Interviewer: A small, acidic protein offers a binder many charges to accommodate alongside its nonpolar side chains. How does a nanobody get a grip on such a surface? Our target is a DUF1059 domain-containing protein.

Target sequence: MTTEQQRDEGRTAVQVACDTEVSGCVFLMRTEADDKDRLLEITRDHVSEQHGKEYSLEEIEEQHMTDVEV

Starting nanobody: QVQLVESGGGLVQAGGSLRLSCAASRRSSGIIAMAWFRQAPGKEREFVAKIEFLFDEATYGDSVKGRFTISRDKGKNTVYLQMDSLKPEDTAVYYCAAISAKYYYRRLGRYDYWGQGTQVTVSS

Here is the predicted structure of the unmutated complex.
Amino acid sequence: MTTEQQRDEGRTAVQVACDTEVSGCVFLMRTEADDKDRLLEITRDHVSEQHGKEYSLEEIEEQHMTDVEV
Amino acid sequence: QVQLVESGGGLVQAGGSLRLSCAASRRSSGIIAMAWFRQAPGKEREFVAKIEFLFDEATYGDSVKGRFTISRDKGKNTVYLQMDSLKPEDTAVYYCAAISAKYYYRRLGRYDYWGQGTQVTVSS
Repeated sequence: MTTEQQRDEGRTAVQVACDTEVSGCVFLMRTEADDKDRLLEITRDHVSEQHGKEYSLEEIEEQHMTDVEV
Repeated sequence: QVQLVESGGGLVQAGGSLRLSCAASRRSSGIIAMAWFRQAPGKEREFVAKIEFLFDEATYGDSVKGRFTISRDKGKNTVYLQMDSLKPEDTAVYYCAAISAKYYYRRLGRYDYWGQGTQVTVSS
């Protein structure tokens, strides 16, 4: 017997994603909230290398990273 | 759940302008793009404009290109549709829609959340 649903409010993850239809970008990354720094660095490198845009880690965190319930 | 609330509709003379707003009621919902659609009585729903949130890039339906501008407040889940040079043919209920990456699946034209709509009427 499994315990009652122990995460009925959900588990919070962090994510960056594109809308491919508009941007042509296929990037999607979701990871654990405590793995946020790796997400930010990968996103910065992706947008720089693939799109020629220079975003700071702070800008990505504040404007482009979302909390998602999983 | 995300709730989308449109505002700014109304009656305007041809050649006039209106600005529509759409606010998402919840933050951190994984919304990655928002769009406007419209539907006139007896017609199929028509795509108007879409903005994606990572690069703030936009695309427009052919019938509104050059007259309508979609924008958003950075850091907020609020989008705007500036409608200029309005024509009687623009009369419709305008709906806000949003795409969430939460559901893992996207196809062209698929939207996970829809607002209730706001009426725009352009008189001659």

Designer: It has to bury nonpolar surface without stranding polar groups, and the starting design has no reliable modelled pose. All structures and binding outcomes here are computed, not measured. Numbering runs sequentially along each chain, and each step mutates the parent, the best design so far.

Interviewer: Is Glu52→Ala + Arg106→Glu something I'd regret ordering, binding-wise?

Designer: Probably; predicted binding gets worse. This removes a charge in CDR2 and reverses one in CDR3. Neither version docks convincingly, so contacts cannot explain the drop.

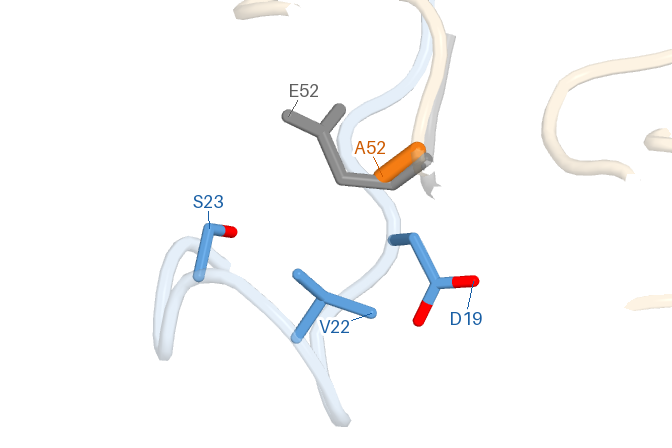
Glu52→Ala near target Asp19, Val22 and Ser23, with the old side chain gray, the new one orange and target residues blue. Each close-up shows one of several predicted models, with close polar atoms joined by dashes; a bond that most other predictions lack is treated as absent in the text.

Interviewer: If Glu52→Leu were made, would you call the result a stronger or weaker binder?

Designer: Weaker, by prediction. Leucine offers a hydrocarbon of similar size in place of the acid, but the pose stays uncertain.

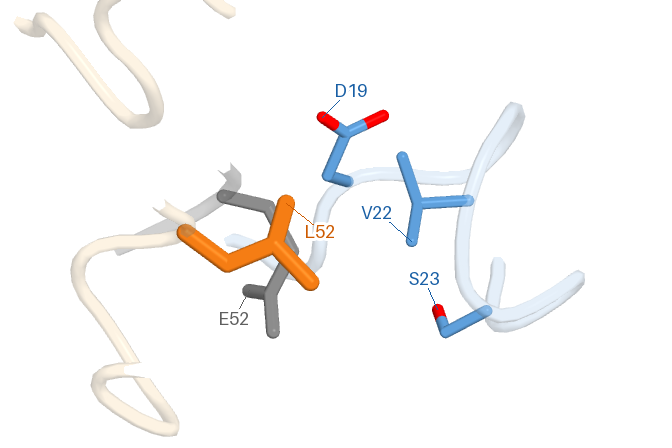
Glu52→Leu near target Asp19, Val22 and Ser23.

Interviewer: Does Ser28→Arg + Gly30→Arg + Leu54→Ile improve binding?

Designer: No, it is predicted to make binding worse. Two positive charges in CDR1 might seem suited to an acidic target, yet together with this CDR2 swap they yield no dependable pose.

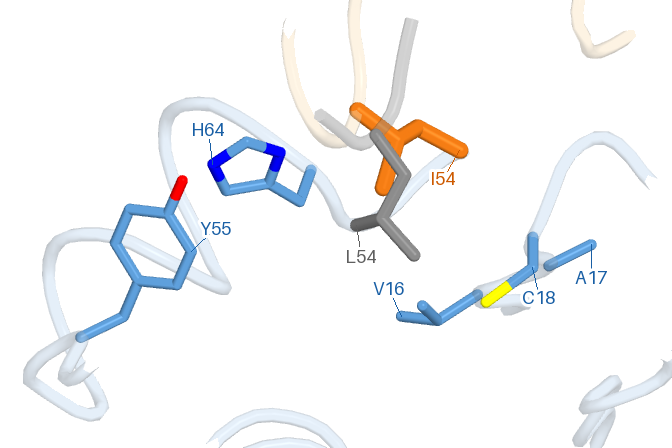
Leu54→Ile near target Ala17, Cys18, Tyr55 and His64.

Interviewer: Would the Glu52→Leu + Tyr104→Leu variant be a stronger or a weaker candidate?

Designer: Weaker, the model suggests. Leucine now also replaces a CDR3 aromatic, and docking remains unresolved. Every variant so far lacking Glu52 has fared worse, though without poses I can't say why.

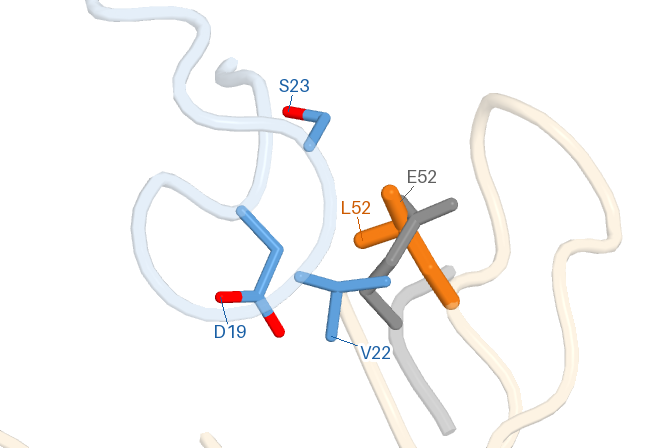
Glu52→Leu beside target Asp19, Val22 and Ser23.

Interviewer: Would I regret ordering Ile32→Ala + Leu54→Val?

Designer: Probably; computed binding declines. Both mutations shrink nonpolar side chains, in CDR1 and CDR2, but there is no trustworthy interface to interpret. The starting design remains the parent.

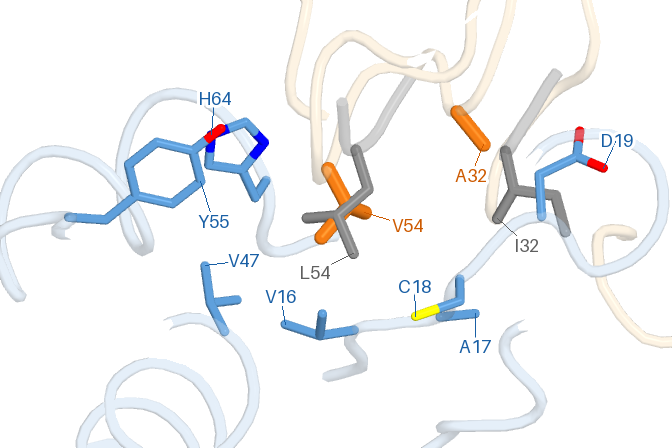
Leu54→Val + Ile32→Ala near target Ala17, Cys18, Asp19, Val47 and His64.

Interviewer: With Phe55→Leu + Lys102→Glu, is the result stronger or weaker?

Designer: Stronger, as predicted, and a credible pose appears. In CDR2, Leu55 rests against target Cys25, His51 and Lys53, with a backbone hydrogen bond to that lysine. In CDR3, Glu102 only grazes target Val68. The leucine makes more contact, but this step cannot divide the credit. Both carry forward.

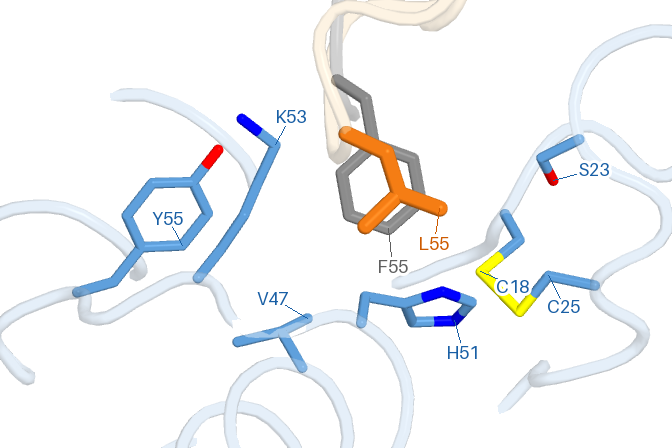
Phe55→Leu among target Cys18, Cys25, Val47, His51 and Lys53.

Interviewer: Does Phe53→Thr improve binding?

Designer: Yes, in the model. The CDR2 phenylalanine hardly reaches target His64, whereas Thr53 makes a backbone hydrogen bond to it. Binder Leu54 gains one too and packs against target Ala17, while framework Arg72 bonds to the target's Gln63 backbone.

The binder gives up backbone bonds from Leu55 to target Lys53 and from Gly75 to target Gln63, plus Glu57's contact with target Ser23. I infer that shedding an underused ring lets the loop seat better. This becomes the parent.

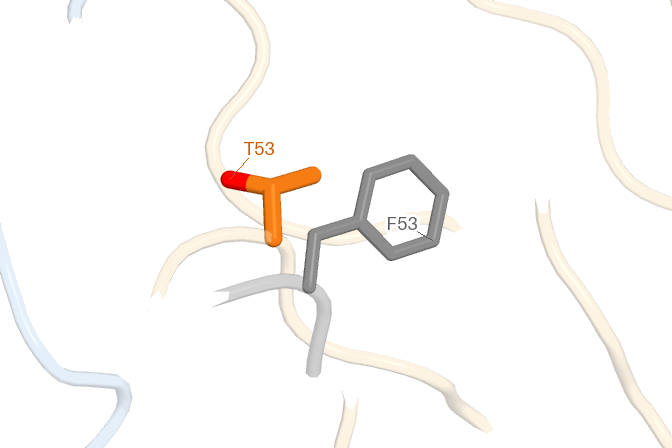
Phe53→Thr, with no target residue close enough to be drawn.

Interviewer: Would the Leu55→Phe variant be a stronger or a weaker candidate?

Designer: Much weaker, the prediction says. Leu55 now sits against target Cys18, Val47, His51 and Lys53. Phenylalanine keeps the last three but trades Cys18 for Ser23 and Cys25. Binder Ala33 and Glu52 pick up contacts, yet Leu54 loses target Ala17 and Val47. The ring probably displaces its neighbour, so touching more residues need not mean fitting better.

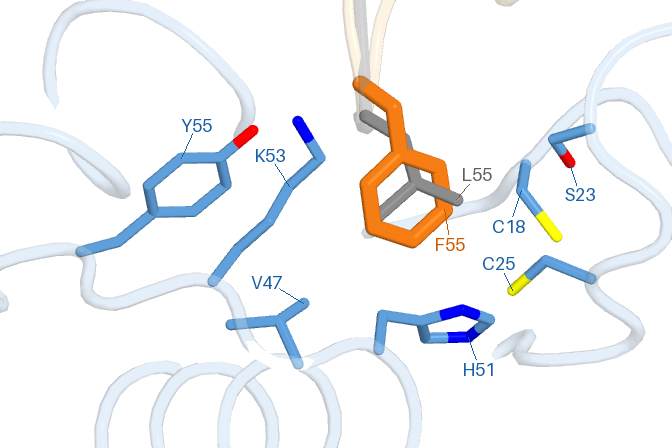
Leu55→Phe among target Cys18, Ser23, Cys25, Val47, His51 and Lys53.

Interviewer: Is Leu54→Pro an order I'd regret?

Designer: Very likely; predicted binding falls sharply. Leu54 packs against target Ala17, Cys18, Val47 and His64, with backbone hydrogen bonds to target Tyr55 and His64. With proline, the pose is no longer reliable. Proline has less reach, lacks an amide hydrogen and constrains the backbone, so it may spoil both packing and bonding.

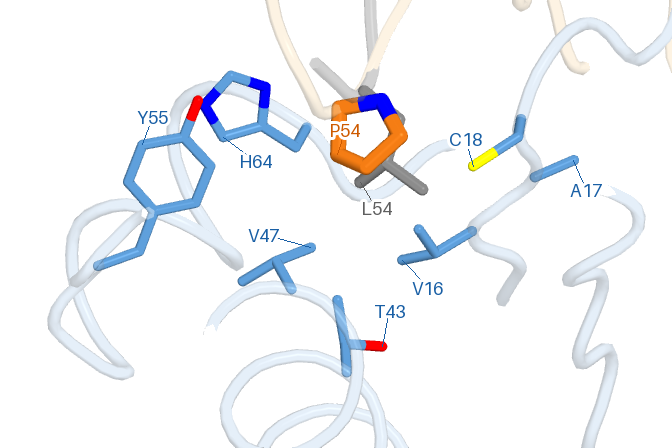
Leu54→Pro near target Ala17, Cys18, Val47, Tyr55 and His64.

Interviewer: If Arg106→Ile were made, would you expect stronger or weaker binding?

Designer: Neither; the prediction is comparable to before. This CDR3 position makes no lasting target contact with either side chain, which probably explains the indifference. The parent keeps arginine.

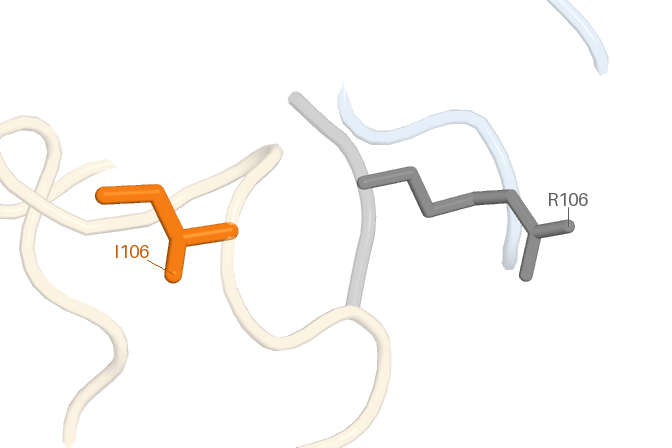
Arg106→Ile, with the old binder laid onto the new pose and no target residue close enough to be drawn.

Interviewer: Does Leu55→Ile improve binding?

Designer: No, modelled binding gets worse. Isoleucine retains target His51 and Lys53, adding a backbone bond to the latter, but loses Cys18 and Val47. The bonds from binder Leu54 to target His64 and from Arg72 to target Gln63 also go. A backbone bond from binder Ser29 to target Thr66 and a salt bridge from Lys74 to target Glu59 don't compensate. Isoleucine branches closer to the backbone than leucine, so shape seems to matter even at equal size.

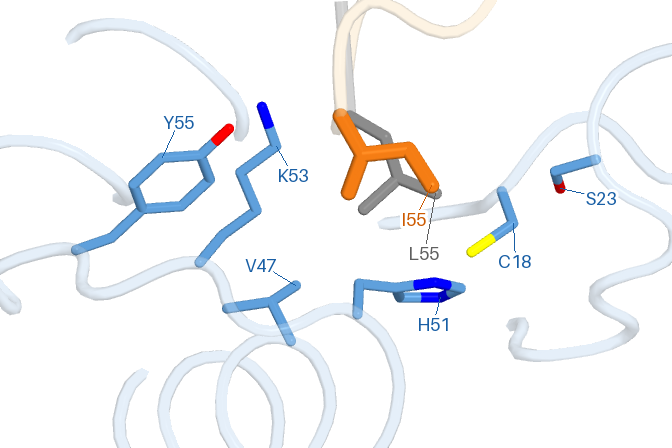
Leu55→Ile among target Cys18, Val47, His51 and Lys53.

Interviewer: Would Arg26→Ala + Gly30→Phe + Ala33→Pro make a stronger or a weaker candidate?

Designer: Stronger, going by the prediction. All three lie in CDR1. Gly30 only brushes target Thr66 and Asp67, whereas Phe30 lies along the target strand at Asp67, Val68 and Glu69. Position 26 has no stable contact either way, and Pro33 gives up alanine's faint touch on target Asp19.

Meanwhile, binder Glu52 gains a hydrogen bond to the Asp19 backbone, and Leu54 reaches target Phe27 and Thr43. The ring's added surface is a plausible cause, but no mutation is isolated. All three carry forward.

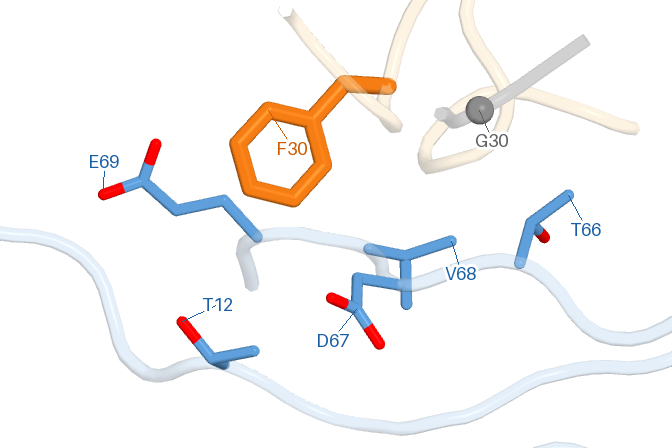
Gly30→Phe beside target Thr66, Asp67, Val68 and Glu69.

Interviewer: Would I regret ordering Ala101→Pro?

Designer: No, it improves predicted binding. This CDR3 residue keeps its backbone hydrogen bond to target Gln15, and the ring adds packing against target Thr66 and Val68. Binder Thr59 gains target Val22, while Leu54 loses Cys18. Proline probably suits this spot by adding nonpolar contact without sacrificing the bond, and it may stiffen the loop. It joins the parent.

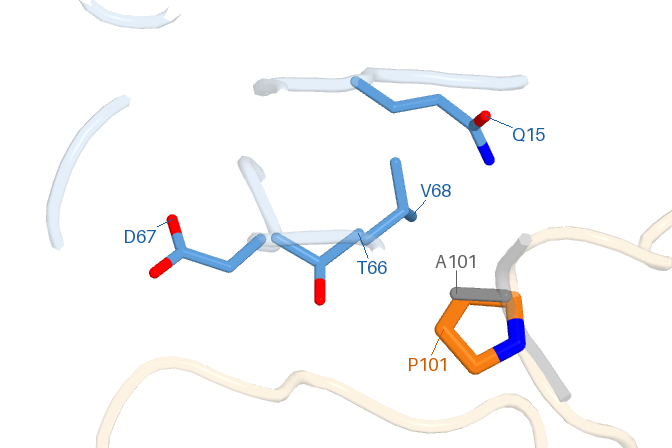
Ala101→Pro near target Gln15, Thr66 and Val68.

Interviewer: If Leu55→Phe were made in this parent, would the result be stronger or weaker?

Designer: Far weaker, by prediction. Leucine contacts target Cys18, Val47, His51 and Lys53, while the phenylalanine variant has no dependable pose. The CDR1 and CDR3 changes apparently do nothing to accommodate a ring here.

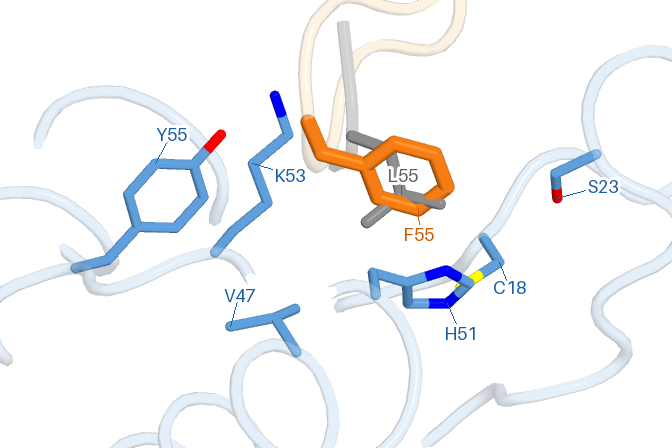
Leu55→Phe near target Cys18, Ser23, Val47, His51 and Lys53.

Interviewer: Does Glu57→Val improve binding?

Designer: No, it is expected to weaken it. In CDR2, Glu57 just skims target Val22 and Lys53. Valine packs against Val22 and binder Leu54 regains Cys18, but binder Thr59 loses Val22. One contact may simply replace another while a charge near the lysine disappears, though the contacts don't settle the matter.

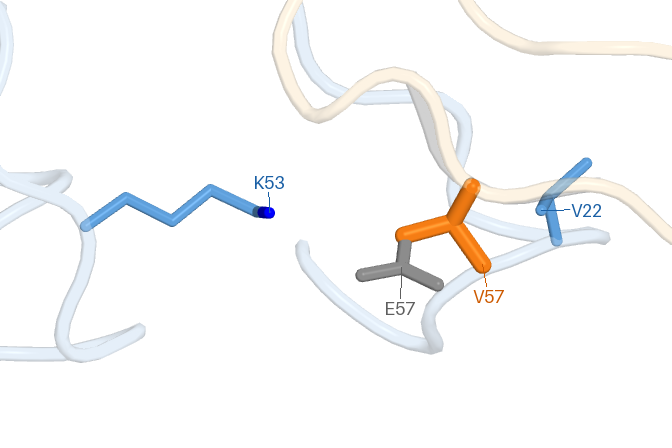
Glu57→Val beside target Val22 and Lys53.

Interviewer: Would the Arg110→Glu variant be a stronger or a weaker candidate?

Designer: Neither; it seems equivalent in the model. Neither side chain at this CDR3 position holds a target contact, so reversing the charge presumably matters little. The parent is unchanged.

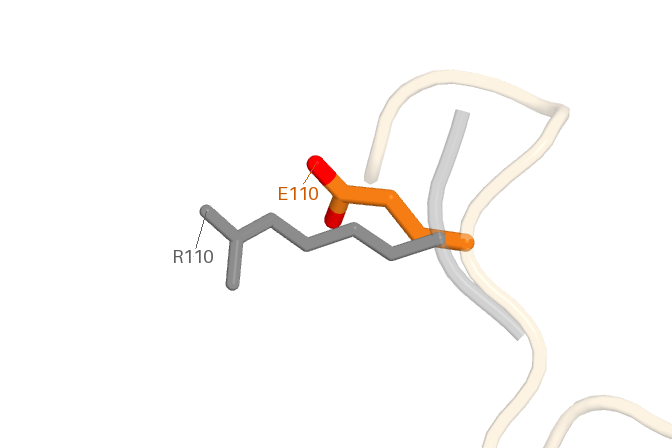
Arg110→Glu, with no target residue close enough to be drawn.

Interviewer: Which design comes out best overall?

Designer: The one carrying Arg26→Ala + Gly30→Phe + Ala33→Pro + Phe53→Thr + Phe55→Leu + Ala101→Pro + Lys102→Glu. Its predicted binding is far better than the start's, and its interface is confidently modelled.

Final sequence: QVQLVESGGGLVQAGGSLRLSCAASARSSFIIPMAWFRQAPGKEREFVAKIETLLDEATYGDSVKGRFTISRDKGKNTVYLQMDSLKPEDTAVYYCAAISPEYYYRRLGRYDYWGQGTQVTVSS

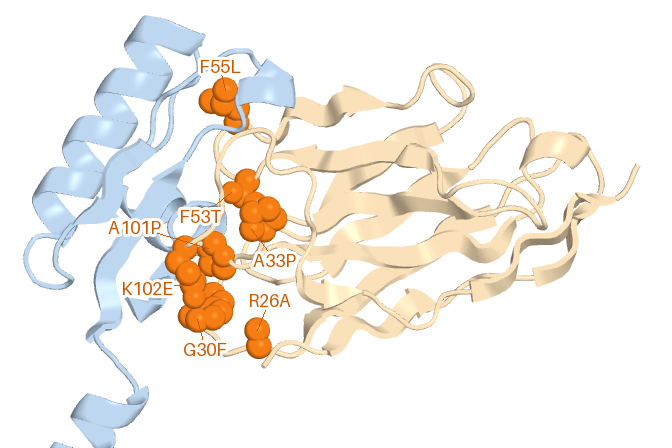
The whole final complex, with the target pale blue, the binder pale orange and side chains that differ from the start as orange spheres.

Interviewer: So what does this target want from a binder?

Designer: The predictions favor two CDR2 leucines at the centre. Leu54 packs against target Ala17, Phe27, Thr43, Val47 and His64, with its backbone available for hydrogen bonds. Leu55 fits against target Cys18, Val47, His51 and Lys53. Beside them, small Thr53 is preferred to phenylalanine.

Along the target's terminal strand, they favor nonpolar packing: binder Pro101 on Thr66 and Val68, Ile31 on Thr66 and, less certainly, Phe30 on Asp67.

Polar partners complete the modelled interface, though most are untested individually. Binder Lys50 forms salt bridges with target Asp19 and Glu21, and Arg27 with target Glu69. Binder Glu52 and Tyr104 hydrogen-bond to target Asp19, Ser29 to Asp67, and Arg72 to Gln63 and His64.

At the binder's positions, the predictions argue against proline at 54, phenylalanine or isoleucine at 55, valine at 57 and, tentatively, losing Glu52. They offer little reason to alter 106 or 110, which make no sustained contact with the target.